An antibody against this bacterial DUF5615 domain-containing protein faces a mixed surface, where acidic, basic and oily side chains lie close together on helices and strands. It has to cover the nonpolar groups while compensating the charged ones for the water they lose. All structures and outcomes here are predictions of interface quality, untested by experiment.

The target sequence: MRILADENIDAQLVLELRNLGEDVVFIAELNPGIKDQEVFDIASVEKRILLTSDKDFGEIVFRQKKITEGVILLRLSGLSISNKISKLLTLIKDHKPEIPHSFSVVTKNNIRIRRR

The starting Fv: VH: QVQLVESGGGVVRPGRSLRLSCAASGFTFSSYAMNWVRQAPGKGLEWVAYIKRDSSFIYYRDSVKGRFTISRDDSKNTLYLQMNSLRTEDTAVYYCARADFLFNENGDISLVMDVWGLGTTVTVSS VL: DIVMTQSPLSLSVTPGEPASISCRSSQSLVDDYLMNFLDWYLQKPGHSPQLLIYLVSTRFSGVPDRFSGSGSGTEYTLKISRVEAEDVGVYYCMQNVDTSITFGQGTKLEIK

The predicted pose of the binder on its target:
Amino acid sequence: MRILADENIDAQLVLELRNLGEDVVFIAELNPGIKDQEVFDIASVEKRILLTSDKDFGEIVFRQKKITEGVILLRLSGLSISNKISKLLTLIKDHKPEIPHSFSVVTKNNIRIRRR
Amino acid sequence: QVQLVESGGGVVRPGRSLRLSCAASGFTFSSYAMNWVRQAPGKGLEWVAYIKRDSSFIYYRDSVKGRFTISRDDSKNTLYLQMNSLRTEDTAVYYCARADFLFNENGDISLVMDVWGLGTTVTVSS
Amino acid sequence: DIVMTQSPLSLSVTPGEPASISCRSSQSLVDDYLMNFLDWYLQKPGHSPQLLIYLVSTRFSGVPDRFSGSGSGTEYTLKISRVEAEDVGVYYCMQNVDTSITFGQGTKLEIK
């Protein structure tokens, strides 16, 4: 999958996705402090799925309708990095065909996917 | 306690300017998007403007676009509305409203206006 | 802009009786991800508006269970199973599907 990871995504999560062979652009490596509008523009132009832990992107995606490739929202605050990795890898392993063009929400207890 | 207090309303002639302020307390202001919503005397609610928490997205109703500017100063916990070229149709009570993302049990998400100020009155008359 | 049309614009209800308010949108409020961005607000006399229901049917914190919402697409309903004196005010439906938020005209609820 082609993924754009928001600045606030743990760098170790980006590393694990790349180790799985996913094409990840990480905003923290390009332009730290970039505003949300610029993140959406990059994701749209490069046709990337947005990976974020900030629920603000979820609302802006629905209101602005500029992200058509899909969104992964991580609601994993308070988990260890190893647990966050486990949840993200479970999403990829079990649900990869469903993620494109979907709004995916990953919580401590479940994964919910709404197809576009 | 969570509170929003508007100020800066008054009586002005058409074509003049006013700057409204909304002072926030009791919550982390920088974590929330904000709205201005107005209500003309005896009329319904009318959304005016929206600003995201980092100011990266700003939206206006069409009738105020180019005349009004929403802004925020997170260091002062204050939302602003600069209103230029005021018209009689802008006469209203102006509310600031805090926006928050709420989930339901199905995992759906929506942006709602969960905290509202007391309002400040703007009267534009010749 | 999405036009929101409420019906009735005014109603008078005997305490303990049910009330029903309709809201119709000029286009679907269901987005591409099948979420339904219809909210209800109440403005009591002399007060600021308050959130009542979001996502069609989800009650905001502290809202009594006598309030319920339903609907999909372009047709939505707010119901109050047993109206109480504290329910007096103006009810607004609101859409938040795109960047231009719009409210219905309001429905004034009064006690007979």

Numbering is sequential along each chain. Antibody residues carry the prefix VH or VL, and all others belong to the target. Each variant is made from and compared with the current lead, initially the starting Fv.

The first variant combines VH Tyr50→Thr, VH Arg53→Lys and VL Val97→Ile. The arginine forms salt bridges with target Asp54 and Asp56, while the other two only graze the surface. The variant ranks lower. It yields no reliable model of the complex, so the cause is unclear.

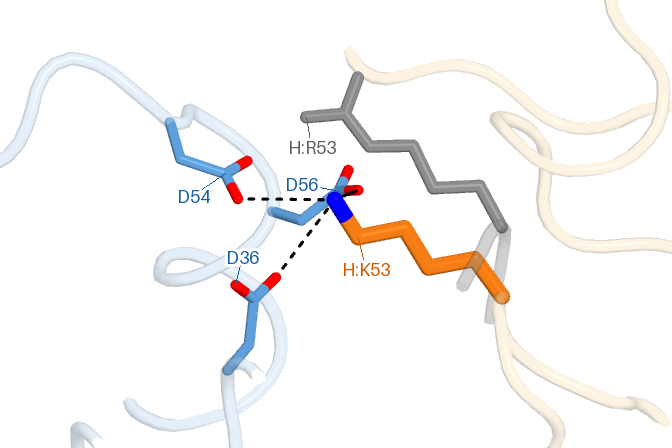
VH Arg53→Lys is shown near target Asp36, Asp54 and Asp56, with the old side chain gray, the new one orange and the target residues blue. Dashes in these pictures mark polar contacts in a single prediction; only those that persist from model to model count as bonds in the text.

VL Leu34→Tyr, VL Val97→Gln and VL Asp98→Lys replace a leucine that makes a backbone hydrogen bond with target Arg114 and two residues that brush Arg63. Predicted affinity falls. The binding geometry is uncertain, although a lysine near Arg63 could be repelled.

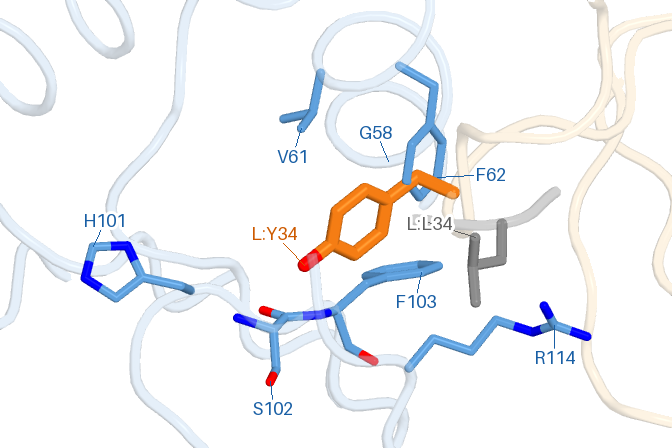
VL Leu34→Tyr is overlaid on the lead's pose near target Phe62, Phe103 and Arg114.

VH Asp100→Gly and VH Asp108→Ser alter the salt-bridge partners of target Lys55 and Arg114, respectively, while VH Asn106→Thr alters a faint contact with Arg112. The predicted effect is strongly negative. No dependable pose emerges, but the loss of both acids is a plausible cause.

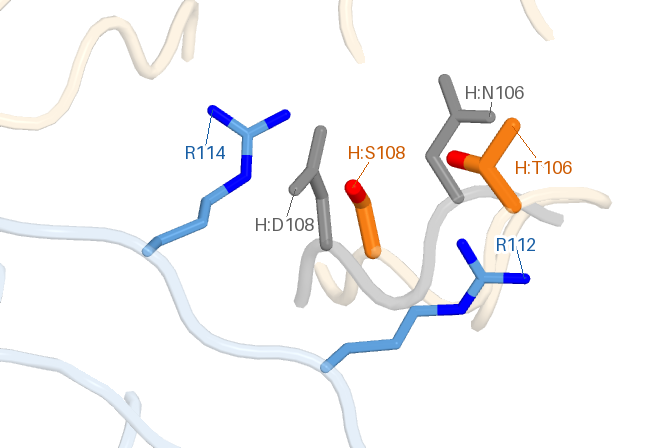
VH Asp108→Ser and VH Asn106→Thr are overlaid on the lead's pose beside target Arg112 and Arg114.

Another variant carries VH Lys52→His, VH Ser56→Gln and VH Phe103→Tyr. The lysine pairs with target Asp36, the serine rests against it, and the phenylalanine lies on Lys55, Leu73 and Arg75. This is a poorer predicted binder, with no well-defined placement. A weakened ion pair or a buried hydroxyl might contribute.

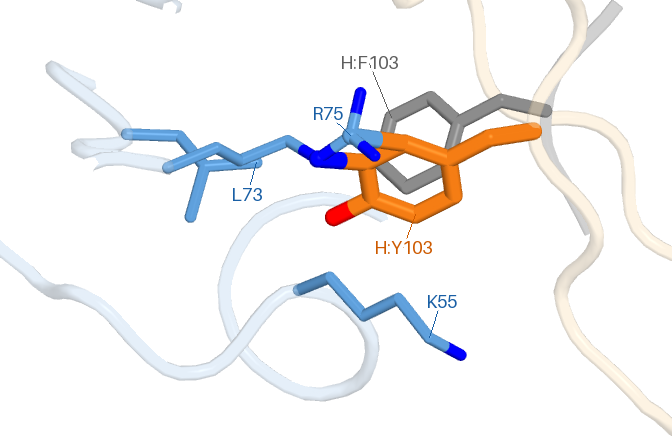
VH Phe103→Tyr appears with target Lys55, Leu73 and Arg75.

VH Ile109→Tyr changes a residue lying against target Phe62 and Phe103, VL Asp32→Trp a salt-bridge partner of Arg116, and VL Thr99→Gln a loose neighbour of Arg63 and Gln64. The combination is predicted to be damaging. Without a trustworthy structure, crowding and lost charge remain conjectures.

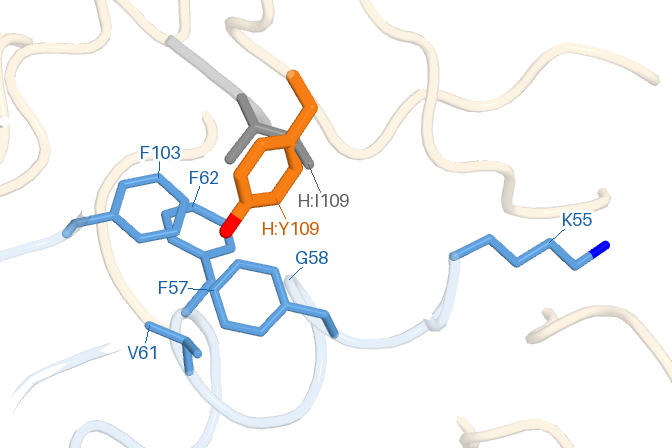
VH Ile109→Tyr is shown near target Lys55, Phe62 and Phe103.

The single mutation VH Phe57→His changes a CDR-H2 ring that rests on target Asp36, Gln37, Phe40, Ile60 and Gln64. Predicted affinity falls steeply. The new contacts cannot be assigned, but the more polar imidazole is probably a poor match for the hydrocarbon surfaces of Phe40 and Ile60.

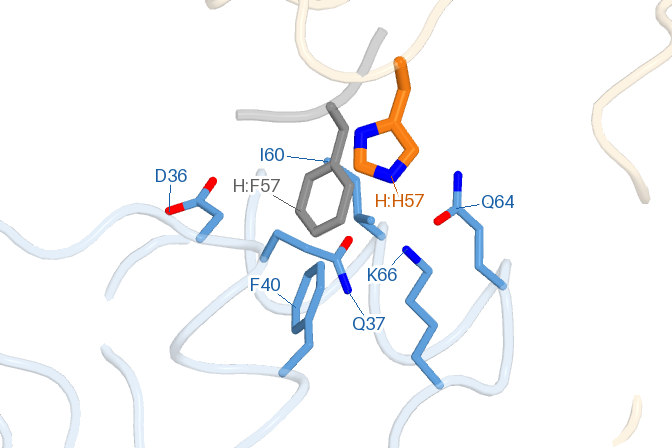
VH Phe57→His appears among target Gln37, Phe40, Ile60 and Gln64.

VH Phe57→Ser changes the same ring, together with VH Asp108→Trp at the Arg114 salt bridge and VL Met35→Tyr at a contact with target Phe62, Phe103 and Arg114. The variant ranks far lower and has no convincing pose. Lost packing and lost charge pairing may both matter.

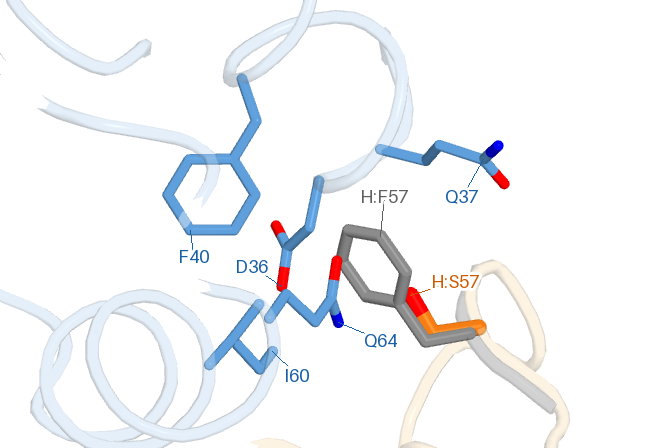
VH Phe57→Ser is overlaid on the lead's pose near target Gln37, Phe40 and Ile60.

Within CDR-H3, VH Phe101→Asn, VH Phe103→Leu and VH Leu111→Ile come together. Both rings touch target Lys55, the first also reaching Asp56 and the second Leu73 and Arg75, while the leucine skims Glu59 and Arg63. The predicted effect is negative. The complex is unresolved, though smaller side chains would presumably cover Lys55 less well.

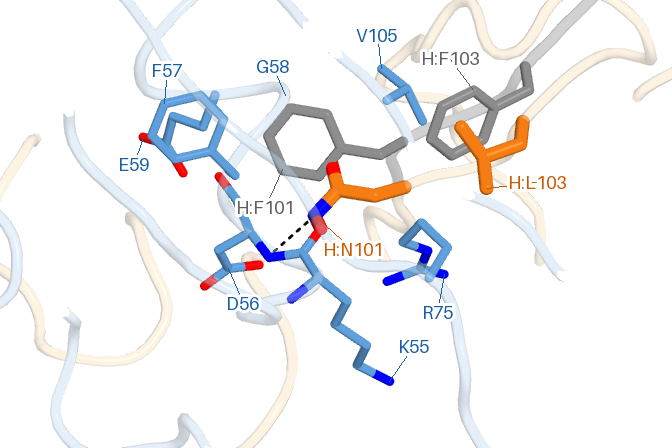
VH Phe101→Asn and VH Phe103→Leu are shown with target Lys55, Asp56 and Arg75.

VH Arg53→Lys recurs at the bridge to target Asp54 and Asp56, now with VH Leu111→Ala and VL Asp98→Glu, both on the fringe of Arg63. The set is predicted to be tolerated, ranking about level, and the lead stays. The lysine keeps only the bridge to target Asp54, the alanine has no steady contact, and the glutamate remains peripheral. Retaining a positive charge at VH position 53 may be enough.

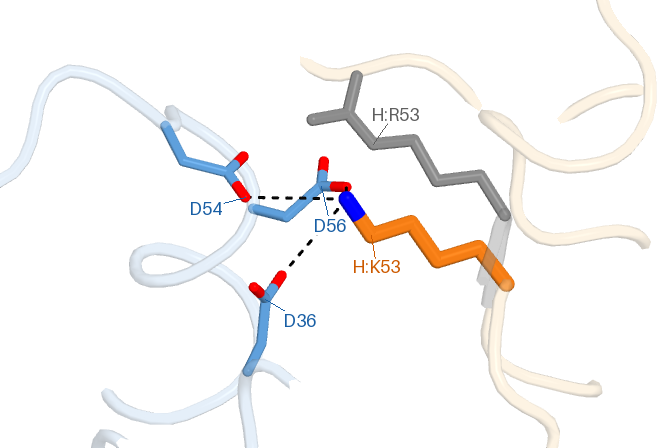
VH Arg53→Lys appears beside target Asp36, Asp54 and Asp56.

VH Phe57→Leu and VH Phe101→Leu replace the rings over target Phe40 and Lys55, and VL Asn96→Pro replaces a hydrogen-bond partner of Arg63. The variant is a poorer predicted binder. With no credible pose, altered packing cannot be separated from proline's effect on the loop.

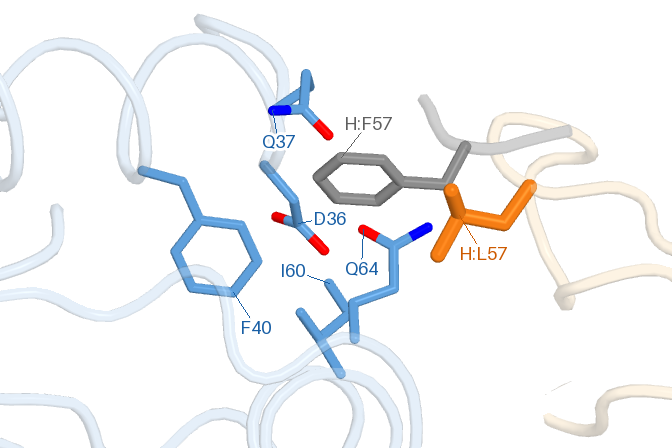
VH Phe57→Leu is shown with target Gln37, Phe40, Ile60 and Gln64.

VH Gly107→Asp adds a side chain where CDR-H3 makes only glancing contact with target Val105 and Arg112. Predicted affinity rises sharply, and this variant becomes the current lead. The aspartate forms a salt bridge with Arg75 and leans on Val105. The gain belongs to this mutation alone, probably because it supplies a countercharge to a basic patch.

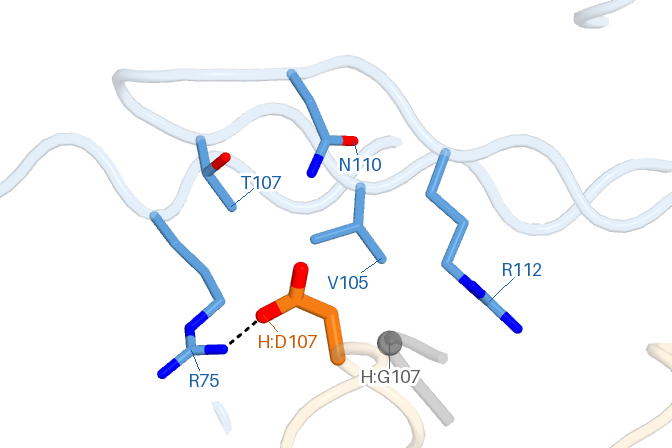
VH Gly107→Asp appears near target Arg75, Val105 and Arg112.

VL Leu34→Tyr, VL Met35→Trp and VL Ile101→Tyr are made on this background. The methionine sits against target Phe62, Phe103 and Arg114, the leucine now just grazes Arg114 and Arg115, and the isoleucine brushes Arg63. The variant ranks far lower. The tryptophan keeps the methionine's partners and VL Tyr101 hydrogen-bonds to Arg63, but VH Ile109 leaves target Phe103 and VL Tyr33 loses a hydrogen bond to the Ile67 backbone. The added bulk may displace its neighbours.

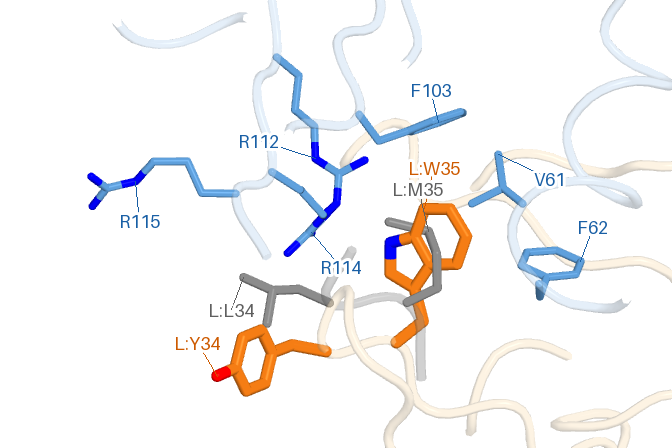
VL Met35→Trp and VL Leu34→Tyr are shown with target Phe62, Phe103, Arg114 and Arg115.

VH Asp54→Tyr, at the edge of target Lys35 and Asp36, accompanies VH Phe103→Tyr, over Lys55, Leu73 and Arg75, and VL Phe37→Leu, against Phe62. Together they are predicted to be severely damaging, and no reliable complex results. Both variants containing VH Tyr103 fare badly, but neither isolates it.

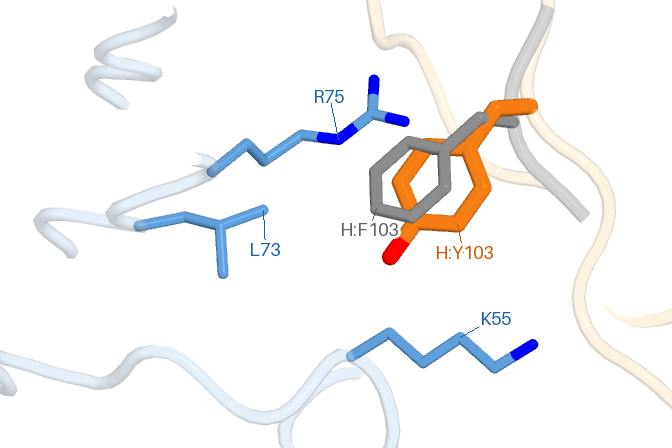
VH Phe103→Tyr is overlaid on the lead's pose beside target Lys55, Leu73 and Arg75.

Next come VH Phe57→Pro, VH Leu111→Lys and VL Tyr33→Val. In the current lead, the phenylalanine meets target Glu59 and Gln64, and the leucine meets Arg63. The tyrosine spans a patch including target Val61, Phe62 and Phe103 and hydrogen-bonds to the backbone of Ile67 and Gly70. Predicted affinity falls greatly. The pose is undetermined, but valine could hardly cover that patch, and lysine may repel Arg63.

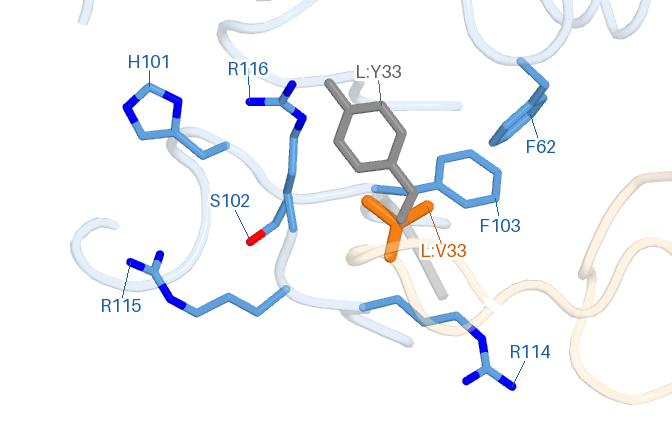
VL Tyr33→Val is overlaid on the lead's pose near target Phe62, Phe103 and Arg116.

VH Tyr50→Trp, VH Lys52→Asn and VH Ile109→Leu alter, in turn, a hydrogen bond to target Glu59, a salt bridge with Asp36, and packing against Lys55, Phe62 and Phe103. The variant ranks higher and becomes the current lead. The tryptophan rests on Glu59, the leucine rests on target Phe103, and the asparagine has no stable partner. Elsewhere, VH Asp107 gains a hydrogen bond to Asn110, and VL Tyr33 a backbone hydrogen bond with Arg114. With contacts both lost and gained, the reason is not evident.

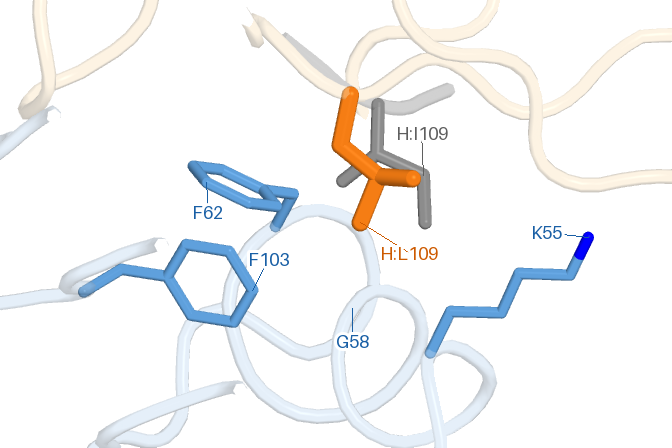
VH Ile109→Leu appears with target Lys55, Gly58, Phe62 and Phe103.

VH Trp50→Tyr restores the original residue over target Glu59, alongside VH Phe57→Ile and VL Leu34→Gly. Here the phenylalanine touches Gln37, Ile60 and Gln64, and the leucine makes a backbone hydrogen bond with Arg114. The set is predicted to be advantageous and is carried forward. The tyrosine hydrogen-bonds to Glu59, as VH Tyr59 now does, the isoleucine fits against Gln37, Phe40 and Glu59, and the glycine scarcely reaches Arg114. Better pairing of the Glu59 carboxylate may explain the gain, though no mutation is tested alone.

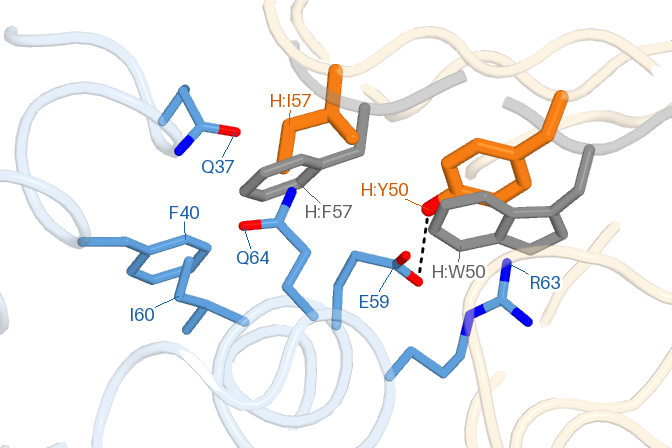
VH Phe57→Ile and VH Trp50→Tyr are shown near target Gln37, Phe40 and Glu59.

VH Asn106→Val, VH Asp107→Ser and VL Tyr33→His change a backbone hydrogen-bond partner of target Arg112, the salt-bridge partner of Arg75, and the ring covering Val61, Phe62 and Phe103. The result is a much poorer predicted binder. The serine hydrogen-bonds to Asn110, but the Arg75 bridge is gone, the histidine loses those hydrophobic contacts, and the tyrosine hydrogen bonds to Glu59 disappear. These losses probably act together.

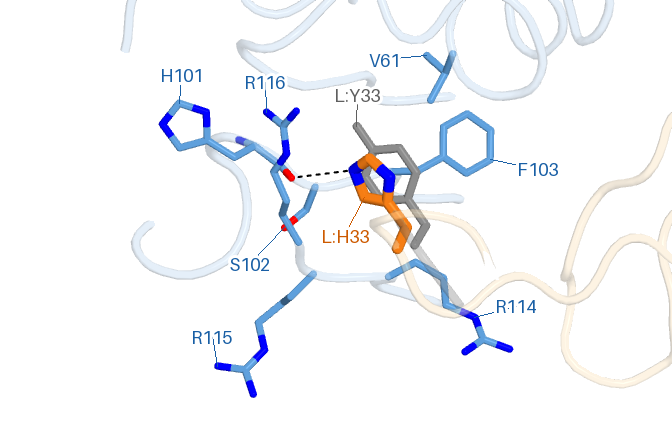
VL Tyr33→His appears with target Val61, Ser102, Phe103, Arg114 and Arg116.

The best design overall carries VH Lys52→Asn, VH Phe57→Ile, VH Gly107→Asp, VH Ile109→Leu and VL Leu34→Gly. It ranks far higher than the start, and its interface is modelled with confidence.

Its sequence: VH: QVQLVESGGGVVRPGRSLRLSCAASGFTFSSYAMNWVRQAPGKGLEWVAYINRDSSIIYYRDSVKGRFTISRDDSKNTLYLQMNSLRTEDTAVYYCARADFLFNENDDLSLVMDVWGLGTTVTVSS VL: DIVMTQSPLSLSVTPGEPASISCRSSQSLVDDYGMNFLDWYLQKPGHSPQLLIYLVSTRFSGVPDRFSGSGSGTEYTLKISRVEAEDVGVYYCMQNVDTSITFGQGTKLEIK

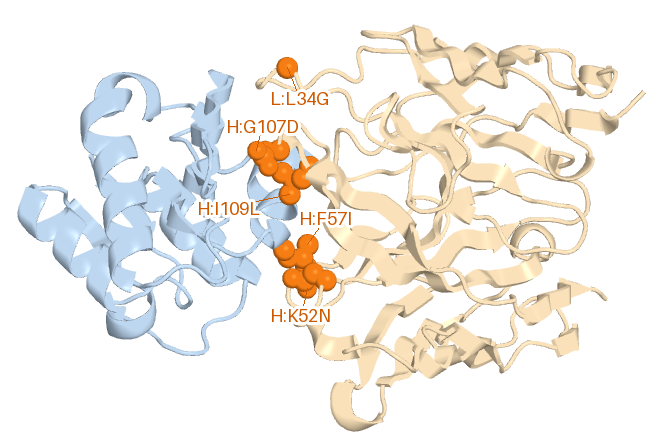
The whole complex shows the target in pale blue and the antibody in pale orange, with side chains that differ from the start as orange spheres.

The predictions favor a binder that answers this target's basic residues with carboxylates. VH Asp107, facing Arg75, has the clearest support. In the best model, VH Asp100 also pairs with Lys55, VH Asp108 with Arg112 and Arg114, and VL Asp32 with Arg116. The target's acids are met by a cation at VH position 53 and by the hydroxyls of VH Tyr50 and VH Tyr59.

Between the charges, the models favor closely fitted nonpolar groups: VH Phe101 and VH Phe103 around target Lys55, and VH Leu109, VL Tyr33, VL Met35 and VL Phe37 around Phe62. VH position 57 appears to need a hydrophobic side chain such as isoleucine or phenylalanine. The predictions argue against a polar residue there and, less certainly because the mutations come in groups, against removing the paired acids, shrinking the aromatic contacts at Lys55 and Phe62, or crowding the Phe62 patch with larger rings.